# Fitting a minibinder to a DUF4426 domain

Exposed β-strands pose a chemical problem: nonpolar patches and charged side chains lie close together, and covering one can strip water from the other. Here that surface belongs to a DUF4426 domain-containing protein from Rhizobiaceae, and its partner is a 91-residue minibinder. All structures and outcomes below come from model predictions rather than experiments.

Target sequence: MRAVTTGLAILLLAASSPVHAAERLYCAAADEVLRLSIESDISASDKGKLVNFRGVVGIKDEKVPPAFRHLRFDTPVLAQQSMNDQELRLQLSSHLQDKQLVGSFELTIFVTSTRKNERFQGNYDIRISTSPDNKTPRDIVLSHGASVVCDLH

Starting binder: MSLKEKAKKQSKEVLKLLGFNDVTLLEPFYFEFDFEDDTLIFYIFYVKDYDDYNITIELVRFESAPEVVFFVLLTDKETGEQELKVVRIPK

Predicted structure:
Amino acid sequence: MRAVTTGLAILLLAASSPVHAAERLYCAAADEVLRLSIESDISASDKGKLVNFRGVVGIKDEKVPPAFRHLRFDTPVLAQQSMNDQELRLQLSSHLQDKQLVGSFELTIFVTSTRKNERFQGNYDIRISTSPDNKTPRDIVLSHGASVVCDLH
Amino acid sequence: MSLKEKAKKQSKEVLKLLGFNDVTLLEPFYFEFDFEDDTLIFYIFYVKDYDDYNITIELVRFESAPEVVFFVLLTDKETGEQELKVVRIPK
Repeated sequence: MRAVTTGLAILLLAASSPVHAAERLYCAAADEVLRLSIESDISASDKGKLVNFRGVVGIKDEKVPPAFRHLRFDTPVLAQQSMNDQELRLQLSSHLQDKQLVGSFELTIFVTSTRKNERFQGNYDIRISTSPDNKTPRDIVLSHGASVVCDLH
Repeated sequence: MSLKEKAKKQSKEVLKLLGFNDVTLLEPFYFEFDFEDDTLIFYIFYVKDYDDYNITIELVRFESAPEVVFFVLLTDKETGEQELKVVRIPK
């Protein structure tokens, strides 16, 4: 009885224009208080999870002890992330220590989508607290917020 | 060539690639830091008196990484609108 023509759906896949899902995240800030750079891969298999996360902050504020003015951070410091088409939120949290000097580092990035090319713009908020030892209550030595830009590639 | 001179030269090349020609770079803010497992070189140059933009270029180089990453932050002088461009260059 009838020969049935099987449609070749393969051509639909080949015609896809490359509007690729982003593979990397970059963020940067540069102001009178600090310089910040962040880079990360975005996992395709784990739905937007940031992997190989790396960041650097250089702090110009002299109220911050010298030992805490140049910080590197990576994936373990990333305490929370959320990302969708409209917003990106990152929360970084870390213990700081240099000899007996102890402290904490908190950095929040909150950016929202602009209308251009997967660019996100908003603010960071940084807080650094220190204590001369484990016995003295910590003092906040930096609490600051300013502009930050993120970009998806 | 010193690390600073190399960083300055590469930063100018990156800016030229992005269409910013004949820039003058101000004296950098920088640090080198030895971590237990890696070494970081970090430079920031400001571009002197460029037309409509305040421009900074941040160079991030980890010894362990195969590439140097340049973060170019543009801030429109009139609107304050910012744009980030990133260039990766093999070491």

Each round changes the current lead, the best design so far. Changes always refer to binder residues.

## Strands 4 and 5 of the binder

Problem 1. Leu73, on strand 4, rests against the target's Ala29, Ala30 and Val149. What does Leu73Ala do?

Solution. The variant is a far poorer predicted binder, with no reliable placement on the target. Alanine probably cannot reach these small nonpolar side chains as leucine does. The starting design remains the current lead.

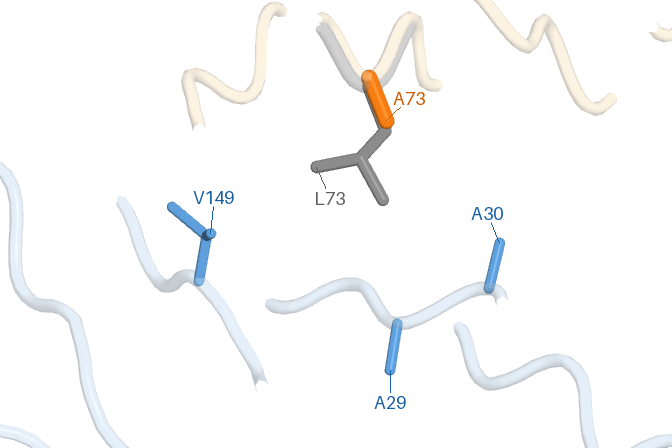
Leu73Ala overlaid on the earlier pose, with the old side chain gray, the new one orange and target residues Ala29, Ala30 and Val149 blue. Only one of the repeated predictions is pictured each time, with dashes for its possible hydrogen bonds; a bond that most other predictions lack is treated as absent in the text.

Problem 2. Val86, on strand 5, touches the target's Tyr26 and His153. How does Val86Phe fare?

Solution. It underperforms in silico and is dropped. Its bound arrangement is uncertain, but a phenyl ring may fit less readily than valine beside two target rings.

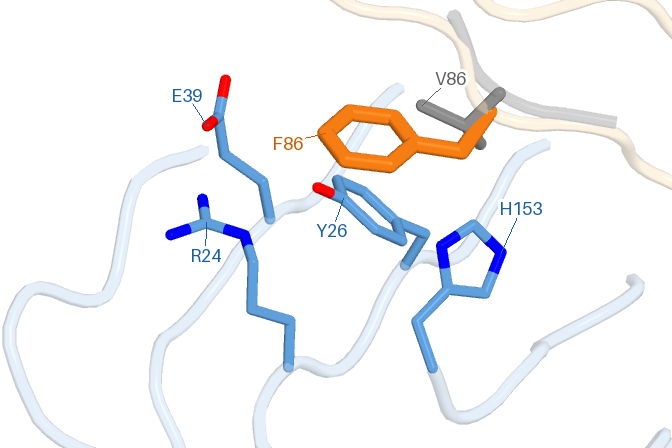
Val86Phe overlaid on the earlier pose, near target Arg24, Tyr26, Glu39 and His153.

Problem 3. Glu81, on strand 5, only grazes the target's Lys116. What follows from Glu81Leu?

Solution. The change is predicted to impair binding severely, and no dependable complex emerges. Losing a negative charge near lysine could matter, though so faint a contact does not explain so large an effect. Glu81 stays.

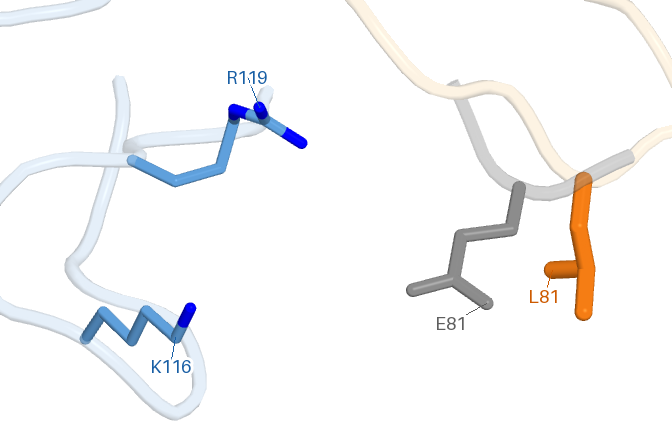
Glu81Leu beside target Lys116 and Arg119.

Problem 4. Val69, on strand 4, lies against the target's Tyr26. What happens with Val69Ala?

Solution. The modelled interaction gets weaker, so valine stays. Ala69 merely brushes target Glu39, and target Ser37 trades its contact with binder Phe71 for a hydrogen bond with binder Glu58. Reduced cover of the tyrosine ring is a plausible cost.

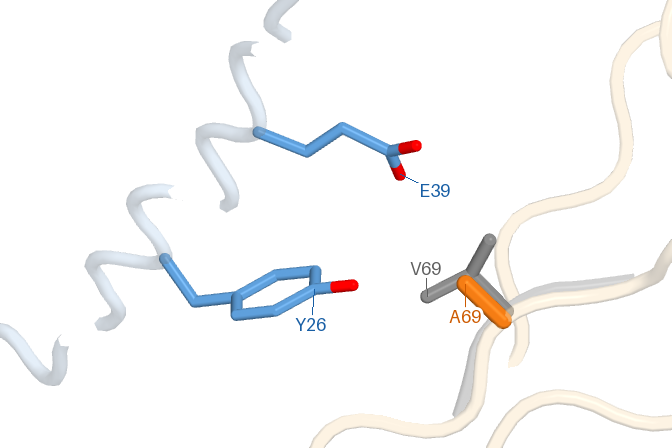
Val69Ala with target Tyr26 and Glu39.

Problem 5. On strand 5, Glu81 grazes target Lys116; Gln82 touches target Val149 and makes a backbone hydrogen bond to Arg119; Leu84 covers target Tyr26, Cys27, Ala28 and Val149. How does Glu81Gln/Gln82Thr/Leu84Glu compare?

Solution. It underperforms badly in silico, cannot be placed with confidence, and is discarded. A carboxylate on the largely nonpolar patch beneath Leu84 is a likely liability, but the three changes cannot be separated.

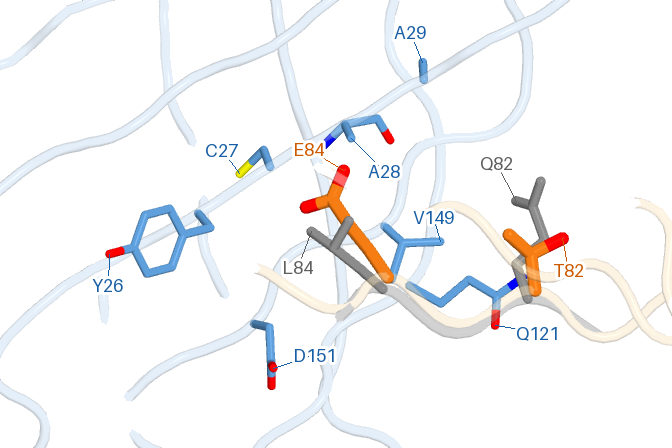
Leu84Glu and Gln82Thr overlaid on the earlier pose, with target Tyr26, Cys27, Ala28, Ala29, Gln121, Val149 and Asp151.

## Around the target's Arg35 and Tyr26

Problem 6. Phe42, on strand 2, leans on the target's Arg35. What is the effect of Phe42Val?

Solution. This is a better predicted binder and becomes the current lead. Val42 only skims target Val56. Binder Leu40 now meets target Arg72 and binder Glu58 hydrogen-bonds to target Ser37, although binder Asp37 loses its salt bridge to Arg72. Removing the ring may let neighbouring residues settle more comfortably.

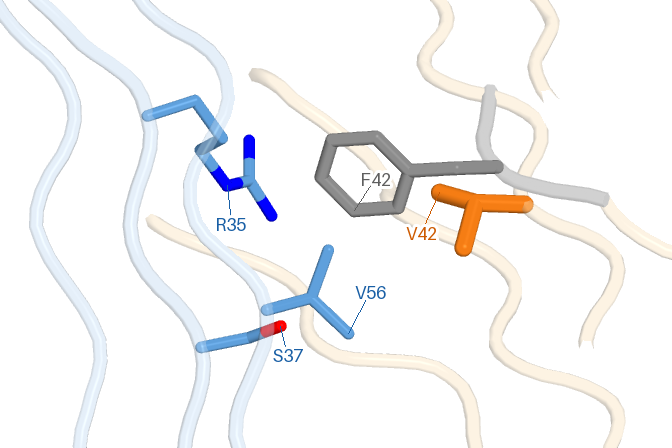
Phe42Val among target Arg35, Ser37 and Val56.

Problem 7. Arg88, on strand 5, lies against the target's Arg24, bringing two positive charges together. What does Arg88Lys do?

Solution. The modelled interaction gets much weaker, leaving no trustworthy pose, and Arg88 is retained. Since the charge is unchanged, arginine's flat guanidinium group or its hydrogen-bonding reach may be what matters.

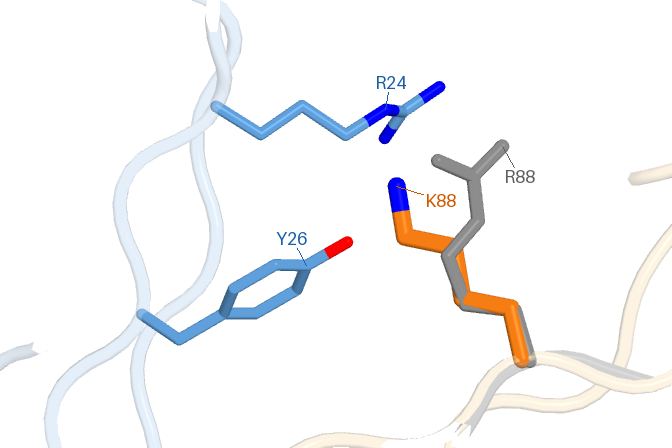
Arg88Lys overlaid on the earlier pose, beside target Arg24 and Tyr26.

Problem 8. Ile44, on strand 2, contacts target Arg35, Leu73 contacts target Ala29 and Ala30, and Val86 contacts target Tyr26 and His153. How does Ile44Met/Leu73Phe/Val86Ser fare?

Solution. The combination is predicted to impair binding greatly, and none of it is kept. No convincing complex forms. Extra bulk at 73 or lost nonpolar surface at 86 could contribute, as could the flexible methionine.

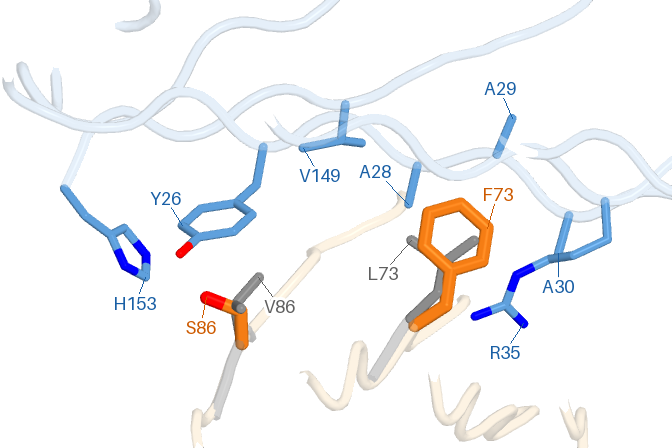
Leu73Phe and Val86Ser overlaid on the earlier pose, with target Tyr26, Ala28, Ala29, Ala30, Arg35, Val149 and His153.

Problem 9. Leu40, on strand 2, meets target Val56 and Arg72. Val69 now only brushes target Tyr26 and Glu39, while Val86 still touches target Tyr26 and His153. What comes of Leu40Tyr/Val69Ala/Val86Met?

Solution. A much poorer predicted binder results, with its position unresolved, so the current lead stands. Val69Ala is unfavourable alone in round 4, and larger residues at 40 and 86 may add crowding, but their shares are unknown.

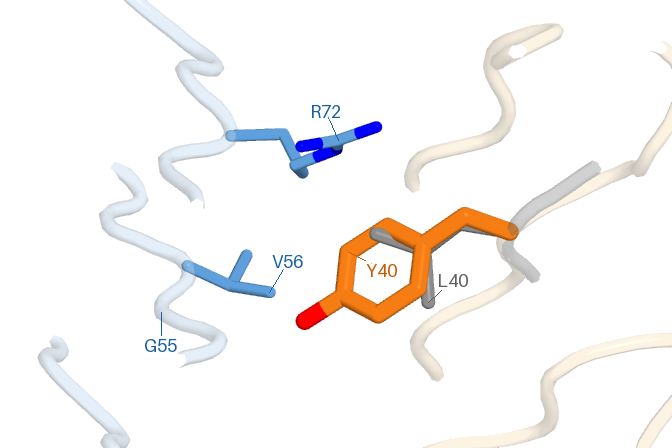
Leu40Tyr overlaid on the earlier pose, near target Gly55, Val56 and Arg72.

## The middle of the sheet and strand 1

Problem 10. Phe71, on strand 4, sits over the target's Tyr26, Ser37 and Ile38. What does Phe71Lys do?

Solution. It underperforms by a wide margin in silico and is set aside. The binder adopts a different pose, where Lys71 hydrogen-bonds to target Ser37, including its backbone, pairs with Glu39 and touches Gly55 and Val56. These contacts apparently cannot repay the loss of nonpolar packing and the cost of shielding a charge from water.

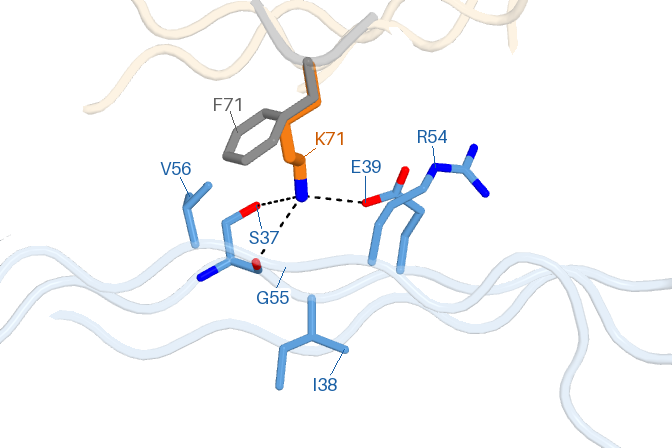
Phe71Lys with the old binder overlaid on the new pose, among target Ser37, Ile38, Glu39, Arg54, Gly55 and Val56.

Problem 11. Phe62, on strand 3, rests on the target's Arg54. How does Phe62Arg compare?

Solution. The change is predicted to improve binding and joins Val42 in the current lead. Arg62 still touches Arg54 and adds a salt bridge to target Glu39. That attraction seems to outweigh repulsion between the arginines.

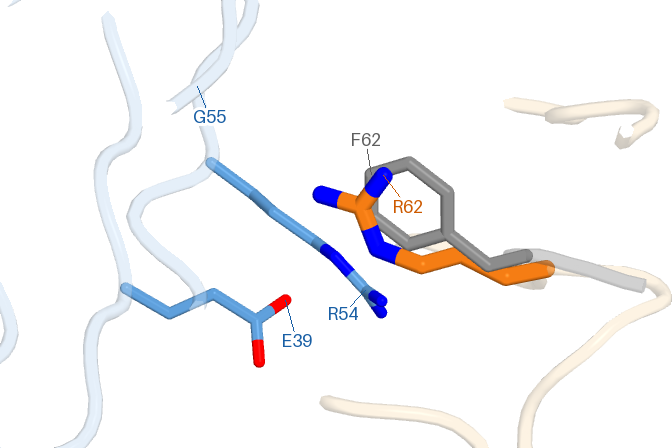
Phe62Arg with target Glu39, Arg54 and Gly55.

Problem 12. Phe35, on strand 1, lies along the target's Arg72. What happens with Phe35Glu?

Solution. The variant is a poorer predicted binder, and the current lead is unchanged. The pose shifts, putting Glu35 against target Asn52 and near Asp41, where like charges probably repel. Strand 1 gains contacts with target Arg54 and Arg72 but leaves His70, and binder Leu40 parts from Arg72.

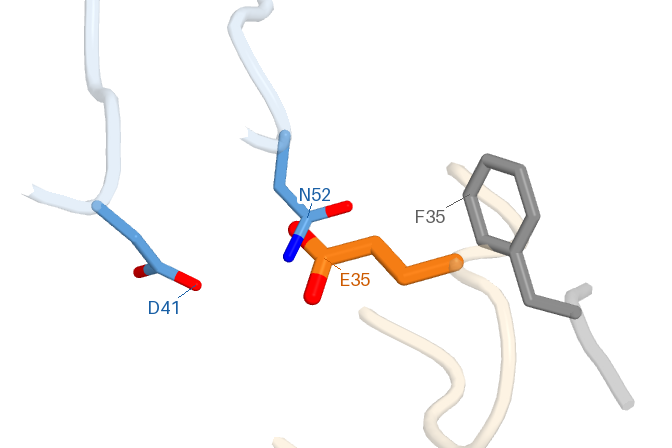
Phe35Glu with the old binder overlaid on the new pose, near target Asp41 and Asn52.

Problem 13. Val60, on strand 3, scarcely reaches the target's Ser37. What follows from Val60Phe?

Solution. The modelled interaction gets far weaker, so this variant is dropped. Phe60 meets target Glu39 in a shifted pose. Binder Phe33 and Phe35 move from target His70 and Arg72 onto Arg54, and binder Leu40 loses Arg72, although binder Glu32 gains a backbone hydrogen bond to it. With these neighbours, the ring may fit only by displacing the binder.

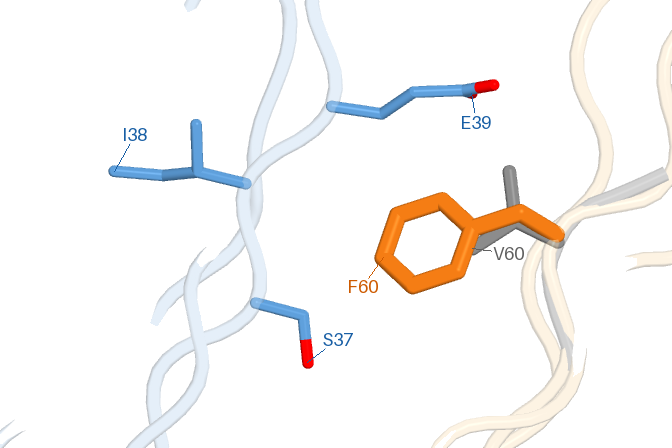
Val60Phe with the old binder overlaid on the new pose, beside target Ser37, Ile38 and Glu39.

## Across the target's charged side chains

Problem 14. Tyr46, on strand 2, hydrogen-bonds to the target's Arg35 and Lys60 and leans on that arginine. What does Tyr46Asp do?

Solution. It gives a far better predicted binder, which becomes the current lead. Asp46 forms salt bridges with both residues, suggesting that this positive pair prefers a carboxylate to a neutral hydroxyl. Binder Phe29 also settles onto target Gly58, Ile59 and Lys60, while binder Phe33 leaves target His70 and binder Phe35 and Leu40 leave target Arg72.

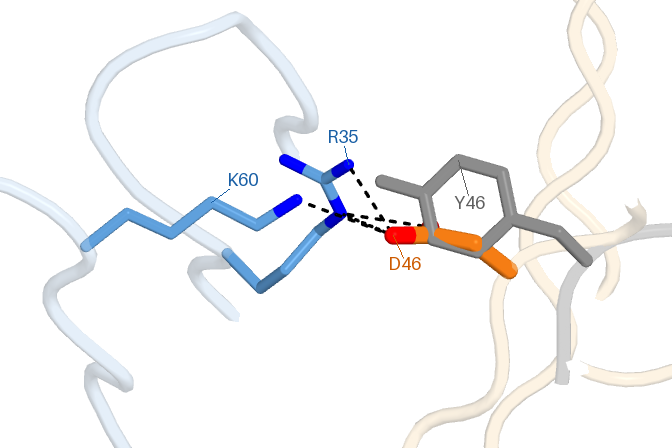
Tyr46Asp with target Arg35 and Lys60.

Problem 15. Phe35 now touches target Asn52 and Asp74, Val60 grazes target Glu39 and Arg54, and Phe71 covers target Tyr26 and Glu39. How does Phe35Glu/Val60Phe/Phe71Leu fare?

Solution. It outperforms the current lead in silico and replaces it. Glu35 forms a salt bridge with target Arg54, Phe60 covers target Tyr26 and Glu39, and Leu71 also meets Tyr26. Binder Leu84 and Arg88 lose their contacts with that tyrosine.

Two of these changes underperform singly in rounds 12 and 13, so context matters. The smaller Leu71 may make room for Phe60, and Asp46 may alter how the binder sits, but no single change can claim the gain.

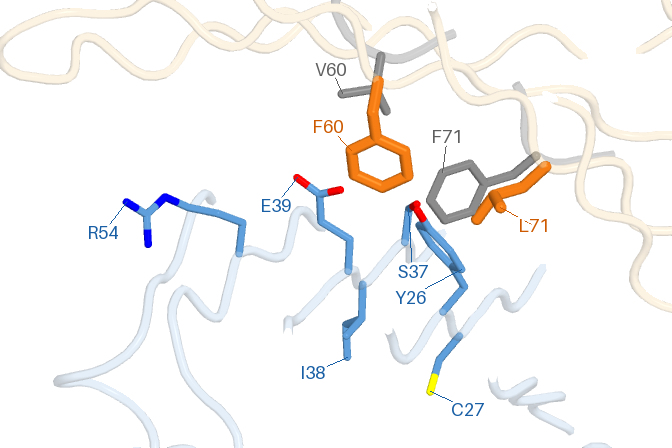
Phe71Leu and Val60Phe among target Tyr26, Cys27, Ser37, Ile38, Glu39 and Arg54.

Problem 16. Glu83, on strand 5, forms a salt bridge with the target's Arg119. What is the effect of Glu83Asp?

Solution. Predicted binding is essentially unchanged, and the current lead keeps Glu83. Asp83 makes the same bridge, perhaps because the flexible arginine accommodates a shorter partner.

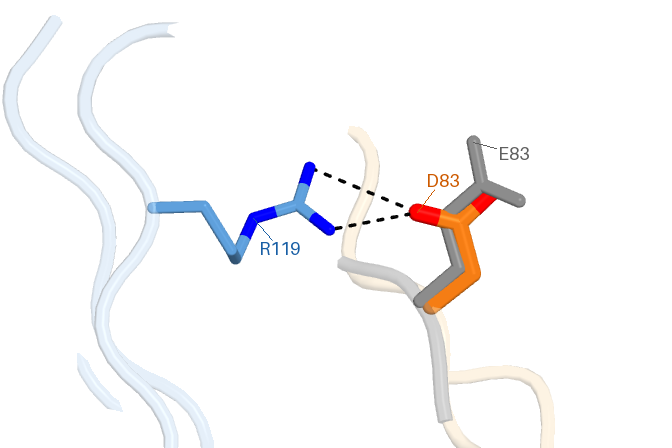
Glu83Asp beside target Arg119.

## What the target wants from a binder

The best design, from round 15, carries Phe35Glu/Phe42Val/Tyr46Asp/Val60Phe/Phe62Arg/Phe71Leu and is a far better predicted binder than the start.

Final binder: MSLKEKAKKQSKEVLKLLGFNDVTLLEPFYFEFDEEDDTLIVYIFDVKDYDDYNITIELFRRESAPEVVFLVLLTDKETGEQELKVVRIPK

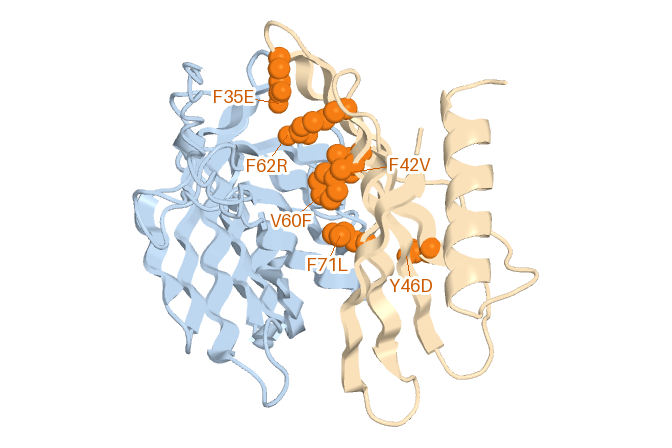
The final complex, with the target pale blue, the binder pale orange and side chains that differ from the start as orange spheres.

The predictions favor matching the target's exposed charges. The clearest case is binder Asp46 against target Arg35 and Lys60, followed by binder Arg62 against target Glu39. Either acid at 83 suits target Arg119, while glutamate at 35 appears acceptable when it reaches target Arg54.

They also favor nonpolar side chains of fitting size: leucine at 73 over the target's alanines and Val149, valines at 69 and 86 beside target Tyr26, and valine rather than phenylalanine at 42. Binder Phe60 and Leu71 share Tyr26 and are best considered together. On strand 1, Phe29, Phe31 and Phe33 cover the target around Val56, His70 and Arg72, though no round tests them.

The predictions disfavor shrinking 69 or 73 to alanine, phenylalanine at 86, lysine at 71 and, less certainly, an acid at 84. They also warn against casually replacing binder Glu81 or Arg88, where the changes tried cost far more than the modelled contacts would suggest.